# Mutating a minibinder against an FMN-dependent NADH:quinone oxidoreductase

Our target was an FMN-dependent NADH:quinone oxidoreductase from Actinomycetes.

Target sequence: MPTLLHIDCSIRQDGSVTREITAIFAEEWRRAHPGGTYVYRDLGSSPIPHVDEAAVVAGLLAPQALTGEQRAARAVSEPLIDELRQAGTILLGVPMYNYSIPSALKAWFDRVTVKEHMIEDPAGEGLLTGKRTIVVSAQGGSYAPGTPHEHHDFHRPYLQALLEQIGLGRDVTFVHAEMTLAHSVPALAPFRPIADASREEAVKAVRALATGAPA

Starting binder: MSEKITLEELKKRIRDELKLDADEIVEKAKELAKKYGKEISDEIAGDDLKYFLMLIHGFIIIKNYPQYIE

The predicted pose of the binder on its target:
Amino acid sequence: MPTLLHIDCSIRQDGSVTREITAIFAEEWRRAHPGGTYVYRDLGSSPIPHVDEAAVVAGLLAPQALTGEQRAARAVSEPLIDELRQAGTILLGVPMYNYSIPSALKAWFDRVTVKEHMIEDPAGEGLLTGKRTIVVSAQGGSYAPGTPHEHHDFHRPYLQALLEQIGLGRDVTFVHAEMTLAHSVPALAPFRPIADASREEAVKAVRALATGAPA
Amino acid sequence: MSEKITLEELKKRIRDELKLDADEIVEKAKELAKKYGKEISDEIAGDDLKYFLMLIHGFIIIKNYPQYIE
Repeated sequence: MPTLLHIDCSIRQDGSVTREITAIFAEEWRRAHPGGTYVYRDLGSSPIPHVDEAAVVAGLLAPQALTGEQRAARAVSEPLIDELRQAGTILLGVPMYNYSIPSALKAWFDRVTVKEHMIEDPAGEGLLTGKRTIVVSAQGGSYAPGTPHEHHDFHRPYLQALLEQIGLGRDVTFVHAEMTLAHSVPALAPFRPIADASREEAVKAVRALATGAPA
Repeated sequence: MSEKITLEELKKRIRDELKLDADEIVEKAKELAKKYGKEISDEIAGDDLKYFLMLIHGFIIIKNYPQYIE
């Protein structure tokens, strides 16, 4: 039974490039899987509490040893873990904030990176192995080789490392739209054709990924 | 995609539309392009123009815009 877990984490509701592109993927995926289950989580509008000491201790102790605070902290994490375990396809909308991922998504990763999910060998088998992950990112400029920011991309390598750690690294596809400041800053409007071409390529890619059609 | 443009016309647009030091930005972009094996001529078009505009954009945003706006 196919299940899509769709997570957005942009702080913007209107004008978010990642939200627009992940919505296209989700629409196409649901059309291609009419009997499928669709789970949506918006970390931008409904952020998850950051882990605290109670959450850490709750992960280390037997259930009968937990205080009320530790049980409450565990209850925050359990639905997130359950959603992730049930999903066959994971869709992450992840804009680049300050060279890396949004803090709201980091908070989610901190809750779902539990001992039972972790693997030491990226080629090995784990509880989450076999799931498909699509990461849709948006970048204000370009971080490609040969551009001024090429050495400041800590977004993709960090996501790759986090996903590998929990057994999702074997089937990850990254799709990005770049130069998005061209639409957010009026003075940068002359750069919009480049940004539009990048967005069009990203949309084409997610339509193909959602339906299994050749790229 | 723009048909083609001279470097002087591009500098004029940077000065007039963006109020920035066009000479500095264009020279930095030419230096980076050359490091990657691309000589930027006084008239540029097509894929070379797209690449050069991406370099110009990158140098502009380094100085002027926060890195968390999408």

Every structure and binding effect you will meet here was predicted by computer, not measured at the bench.

## Round 1: L55M+Q67N

We began at binder Leu55, which rested on target Thr147, and Gln67, which hydrogen-bonded to target Asn98 and Tyr143. Predicted affinity held about level, and the starting design remained the parent. The variant could not be placed reliably, so its contacts offered no explanation.

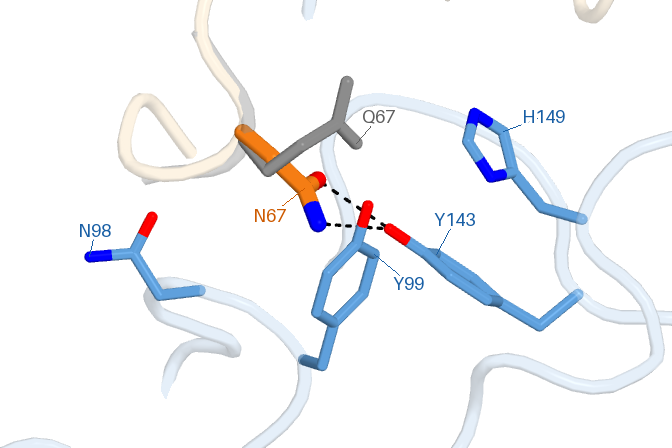
Q67N near target Asn98 and Tyr143, with the old side chain gray, the new one orange and target residues blue. In every panel, a dashed line is a polar contact in that particular model; a bond that most other predictions lack is treated as absent in the text.

## Round 2: I60L+Y65H

Binder Ile60 lay against target Phe191, and Tyr65 against target Val185 and Leu188. Again, predicted affinity hardly moved, and we kept the parent. The binder shifted, bringing Leu60 onto target Leu181 and leaving His65 without a steady partner. New packing around target Phe191 may have offset the losses.

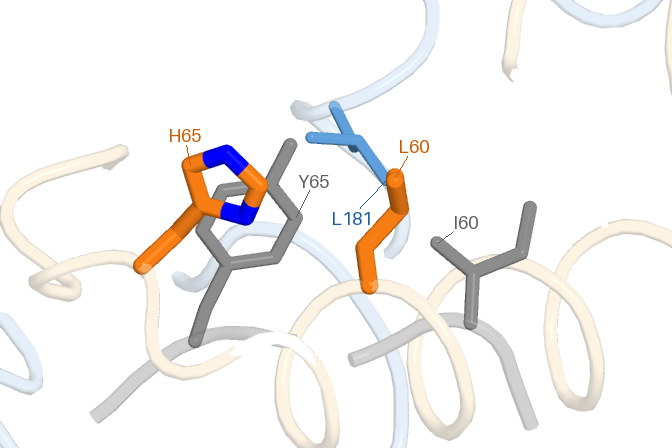
Y65H+I60L with target Leu181, the old binder overlaid on the new pose.

## Round 3: L53V+Y68Q+E70L

Binder Leu53 touched target Phe191 and Ile194, Tyr68 touched target Tyr97 and Asn98, and Glu70 made hydrogen bonds to target residues including Ser10 and Ser16. This variant was expected to be a weaker binder. Its position was uncertain, and lost packing or lost hydrogen bonds could each have contributed.

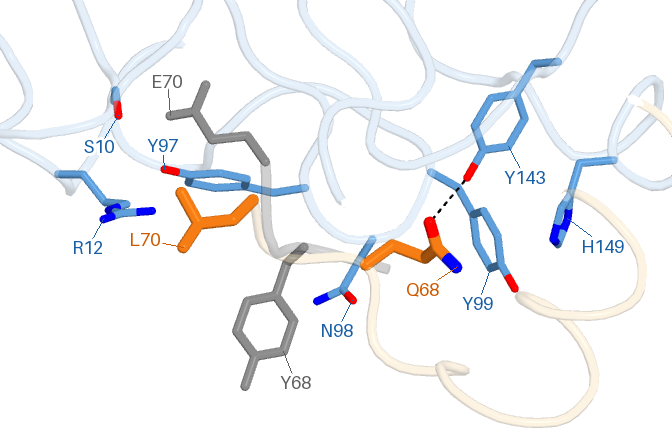
E70L+Y68Q near target Ser10, Tyr97 and Asn98.

## Round 4: E17V+F59D

Binder Glu17 only grazed target Pro190, while Phe59 sat against target Pro148. Predicted affinity fell. No dependable structure emerged, but a charged aspartate would plausibly be a poor replacement for an aromatic ring beside a nonpolar proline.

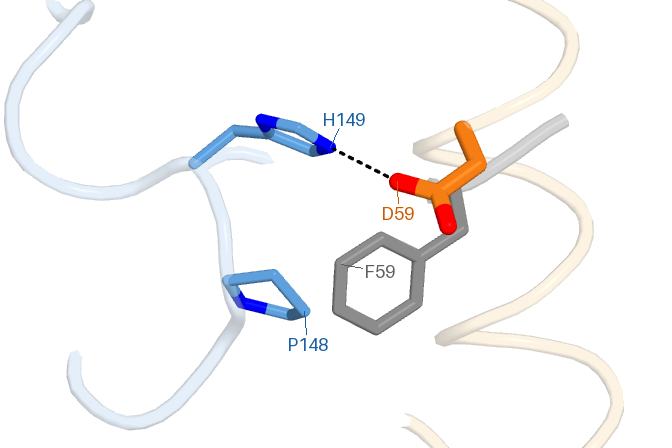
F59D beside target Pro148 and His149.

## Round 5: L55V+H57F

Both sites lay in the binder's third helix, Leu55 against target Thr147 and His57 against target Met179, Leu188 and Phe191. Predicted affinity rose, and this became the parent.

Phe57 kept those partners and added target Gly141, Leu181 and Ala182, while Val55 reached target Pro148. A nonpolar ring probably suited this greasy pocket better than histidine, whose nitrogens need polar partners, though the two mutations shared the credit.

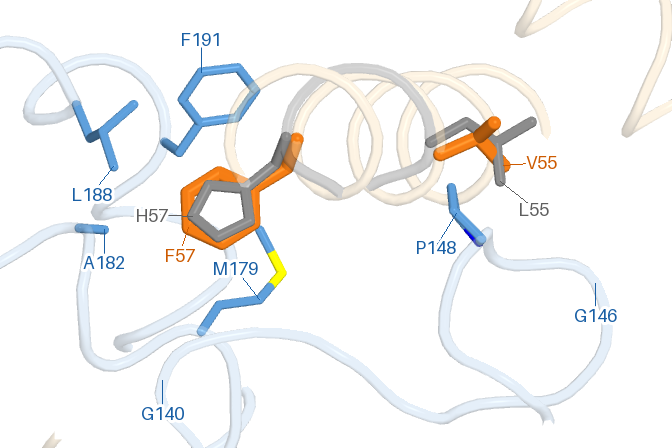
H57F+L55V among target Pro148, Met179, Leu188 and Phe191.

## Round 6: I62N+E70Q

Binder Ile62 touched target His149, and Glu70 hydrogen-bonded to target Ser10, Ser16 and the Val17 backbone. The result was expected to be a weaker binder than its parent. Asn62 found no lasting contact, and Gln70 moved to target Gly140 and Thr180. Losing the packing on His149 may have mattered, as may the rearranged tail.

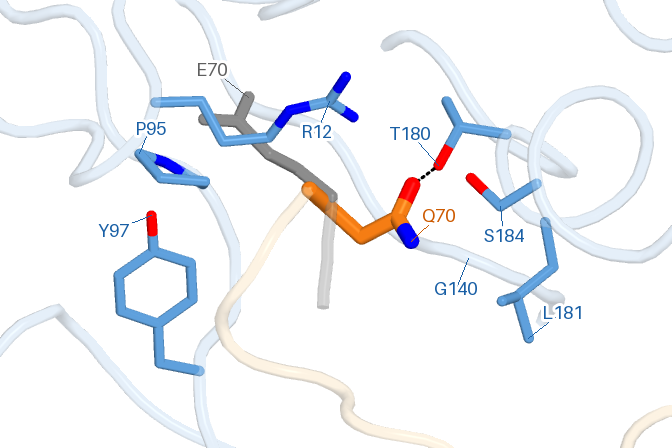
E70Q near target Pro95, Gly140 and Thr180.

## Round 7: L53A+Y65L

Next came binder Leu53, on target Phe191 and Ile194, and Tyr65, on target Val185 and Leu188. Predicted affinity dropped. Ala53 still met Phe191 but no longer reached Ile194, and Leu65 held nothing steadily. Alanine was perhaps too short to cover both nonpolar partners.

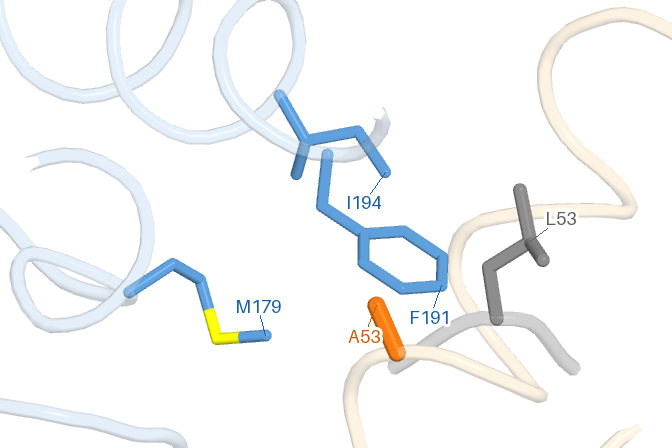
L53A facing target Phe191 and Ile194.

## Round 8: L32E+Y51I+E70Y

Binder Leu32 covered the target loop from Gly146 to Pro148, Tyr51 hydrogen-bonded to that loop's Gly146 backbone, and Glu70 still bonded to target Ser10 and Ser16. Predicted affinity fell sharply, and no trustworthy placement was found. A charge against the loop and the removal of Tyr51's hydroxyl were both plausible costs, inseparable from the change at 70.

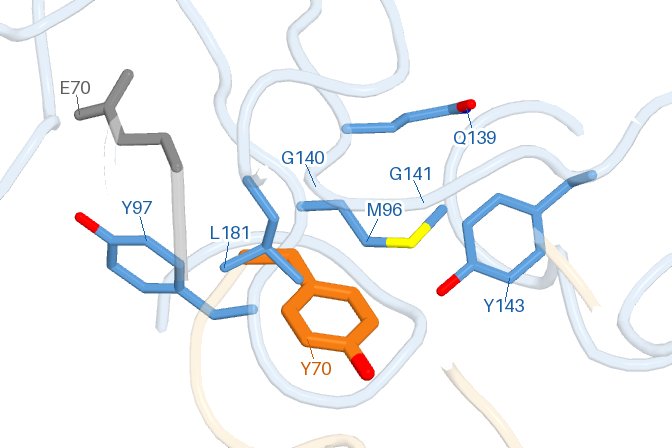
E70Y near target Met96, Tyr97 and Gly140.

## Round 9: L53K+Y65A

We returned to binder Leu53, against target Phe191 and Ile194, and Tyr65, against target Val185 and Leu188. Predicted affinity was essentially unchanged, so the parent stayed.

Lys53 kept both partners, presumably through the hydrocarbon part of its side chain, suggesting that reach mattered here. Ala65 made no stable contact, so Tyr65's packing looked dispensable in this setting.

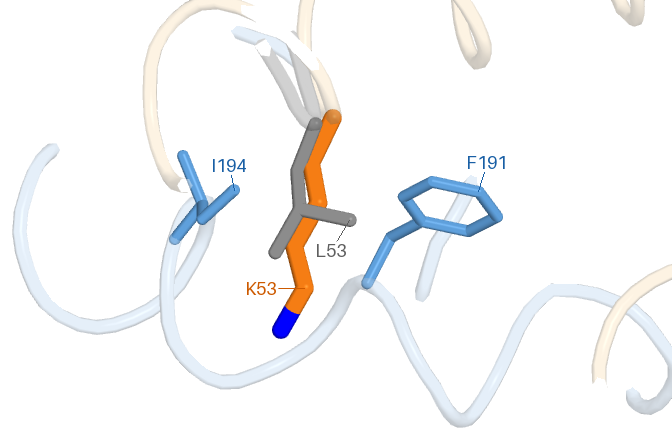
L53K alongside target Phe191 and Ile194.

## Round 10: I69T+E70I

At the binder's tail, Ile69 brushed target Arg12, Gly140 and Leu181, while Glu70 bonded to target Ser10, Ser16 and Val17. This pair was expected to make a stronger binder, and we carried it forward.

Both new residues settled against target Tyr97. Packing on that ring apparently made up for the glutamate's hydrogen bonds. Leucine and tyrosine at 70 had appeared in losing variants, so nonpolar character alone was no guarantee.

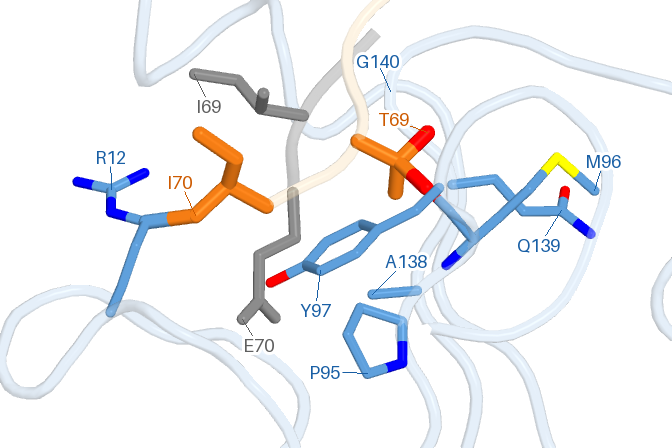
E70I+I69T near target Arg12, Tyr97 and Gly140.

## Round 11: F59A+T69L

Binder Phe59 leaned on target Pro148, and Thr69 on target Tyr97. Predicted affinity plunged. The complex could not be modelled with confidence, but alanine would strip most of the surface from position 59, and leucine would add bulk at 69 while removing a hydroxyl.

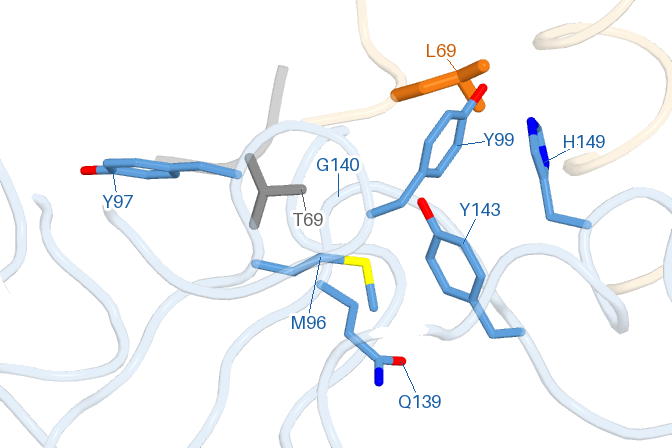
T69L near target Met96 and Tyr97, with the variant overlaid on the earlier pose.

## Round 12: L18F+L32V+G58P

Binder Leu18 met target Pro190 and Phe191, Leu32 lay along target Gly146 to Pro148, and Gly58 skimmed target Pro148 and His149. The variant was expected to be a much weaker binder. Its placement was unreliable. Proline tends to break helices, making position 58, in the middle of the third helix, a natural but unproven suspect.

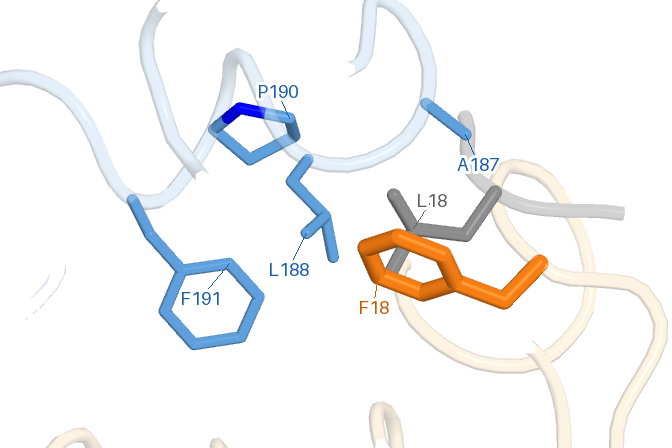
L18F beside target Pro190 and Phe191.

## Round 13: K30I+M54I+N64Y

Of these binder residues, only Met54 had a steady target partner, Met179. Predicted affinity rose, giving us a new parent with all three mutations.

Ile54 touched both target Met179 and Ile194, restoring a contact with Ile194 that had disappeared in round 10. That packing was the visible candidate for the gain. Ile30 and Tyr64 stayed clear of the target, although they might have acted through the binder's fold.

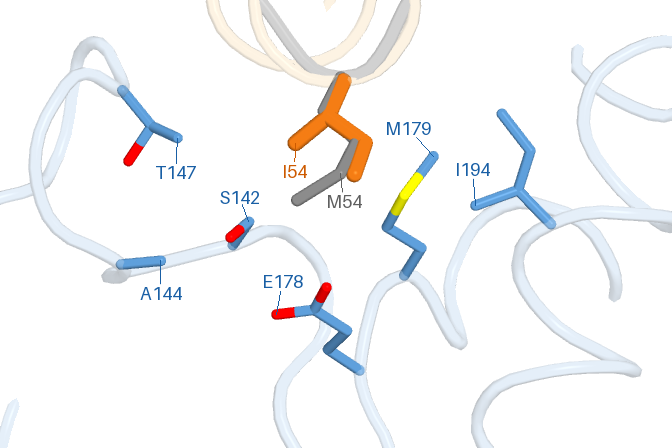
M54I near target Met179 and Ile194.

## Round 14: L18S+F59L

Binder Leu18 rested on target Pro190 and Phe191, and Phe59 on target Pro148. Here predicted affinity declined. Ser18 traded its packing for a hydrogen bond to the target's Ala187 backbone. Leu59 still touched Pro148, but binder Leu32 lost part of its hold on that loop. The new bond probably could not repay the lost nonpolar contact.

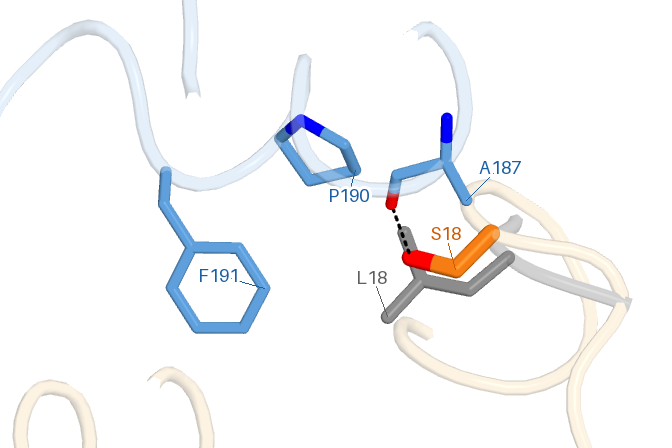
L18S near target Ala187, Pro190 and Phe191.

## Round 15: F57L+G58A

Binder Phe57 filled the pocket that included target Met179, Leu181, Leu188 and Phe191, and its neighbor Gly58 lightly touched target Pro148 and His149. We saw a steep fall in predicted affinity. With no reliable structure, we could only infer that leucine underfilled the pocket, that alanine crowded the loop, or both.

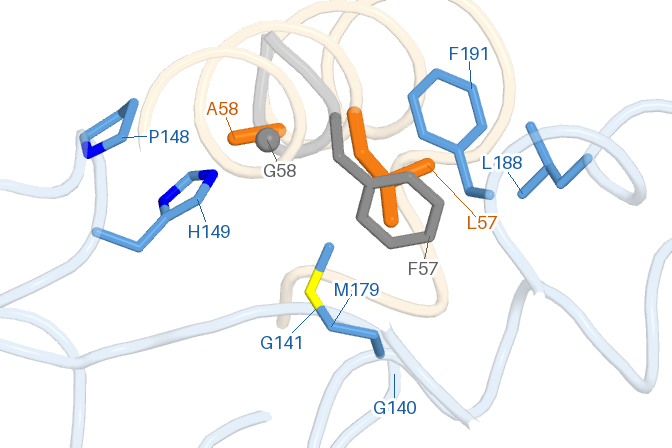
F57L+G58A among target Pro148, His149, Met179 and Phe191.

## Round 16: L18M+Y65H

Binder Leu18 contacted target Pro190 and Phe191, while Tyr65 contacted target Val185 and Leu188. This combination was expected to be a far weaker binder.

Met18 kept both partners, and His65 had no steady one. Since Y65H had been tolerated in round 2, with a different parent and companion, the contacts did not explain so large a drop.

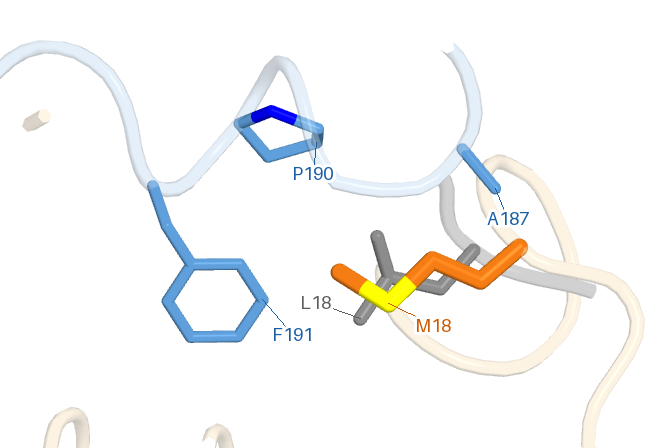
L18M next to target Pro190 and Phe191.

## Round 17: V55L+F57L+I60R

In the binder's third helix, Val55 touched target Pro148, Phe57 occupied its nonpolar pocket, and Ile60 touched target Phe191. Predicted affinity dropped heavily, and the binder had no clear placement. The second large loss involving F57L pointed toward the ring's importance, though arginine beside Phe191 and the return to Leu55 could also have hurt.

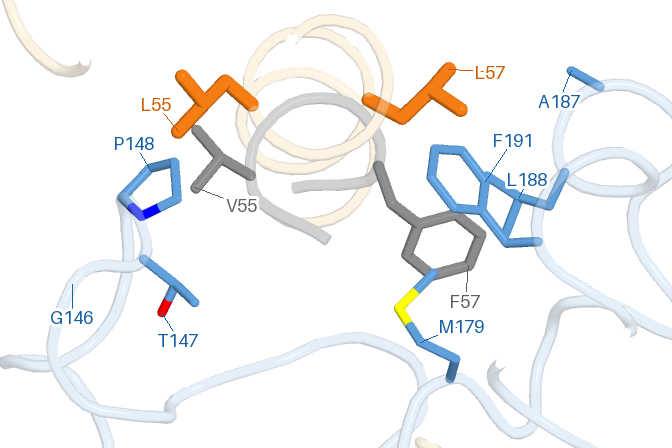
F57L+V55L near target Pro148, Met179 and Phe191.

## Round 18: V55L+T69D

Binder Val55 sat on target Pro148, and in this parent Thr69 hydrogen-bonded to target Asn98, including backbone to backbone. Predicted affinity fell a long way.

Leu55 moved to target Thr147, and binder Tyr51 lost its hydrogen bond to target Gly146. Asp69 left Asn98 for the target's Met96 backbone and Gln139. The longer leucine may have unsettled the grip on one loop, while aspartate may have pulled the tail out of register.

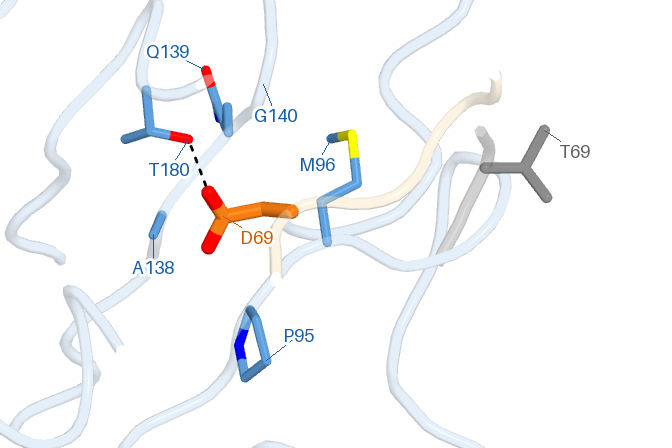
T69D near target Met96 and Gln139, the old binder overlaid on the new pose.

## The final design

The best design was the parent from round 13, carrying K30I+M54I+L55V+H57F+N64Y+I69T+E70I. It was expected to be a much stronger binder than the starting design, and its interface was modelled with confidence.

Final sequence: MSEKITLEELKKRIRDELKLDADEIVEKAIELAKKYGKEISDEIAGDDLKYFLIVIFGFIIIKYYPQYTI

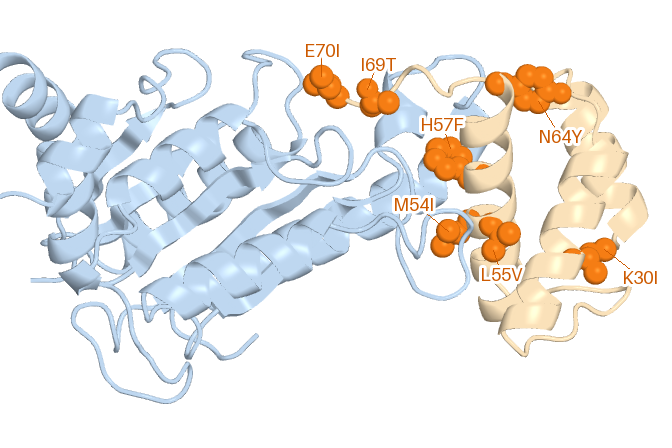
The final complex, with the target pale blue, the binder pale orange and the mutated side chains as orange spheres.

## What this target wants from a binder

So what did the predictions favor? Remember that mutations always came in groups, so each preference is an inference.

First, they favored nonpolar coverage of the target's Met179, Leu181, Leu188, Phe191 and Ile194. Binder Phe57 was the centerpiece, supported by Ile54, Ile60, Ile61 and Leu18. Position 53 seemed to need the reach of leucine or lysine.

Second, they favored a close fit on the target loop from Pro145 to His149. On the binder, that meant nonpolar Leu32, Phe59 and Ile62, compact Val55, tiny Gly58, and Tyr36 and Tyr51, the latter hydrogen-bonding to the loop's backbone.

Third, they favored a binder tail with small, polar Thr69 bonding to target Asn98 and nonpolar Ile70 against target Ile11 and Tyr97.

The predictions argued against shrinking the binder's rings at 57 and 59, replacing Leu18 or Gly58, and placing acidic side chains at 32, 59 or 69. Contact alone did not guarantee predicted affinity, since Met18 and Leu59 both kept their partners in variants that lost ground.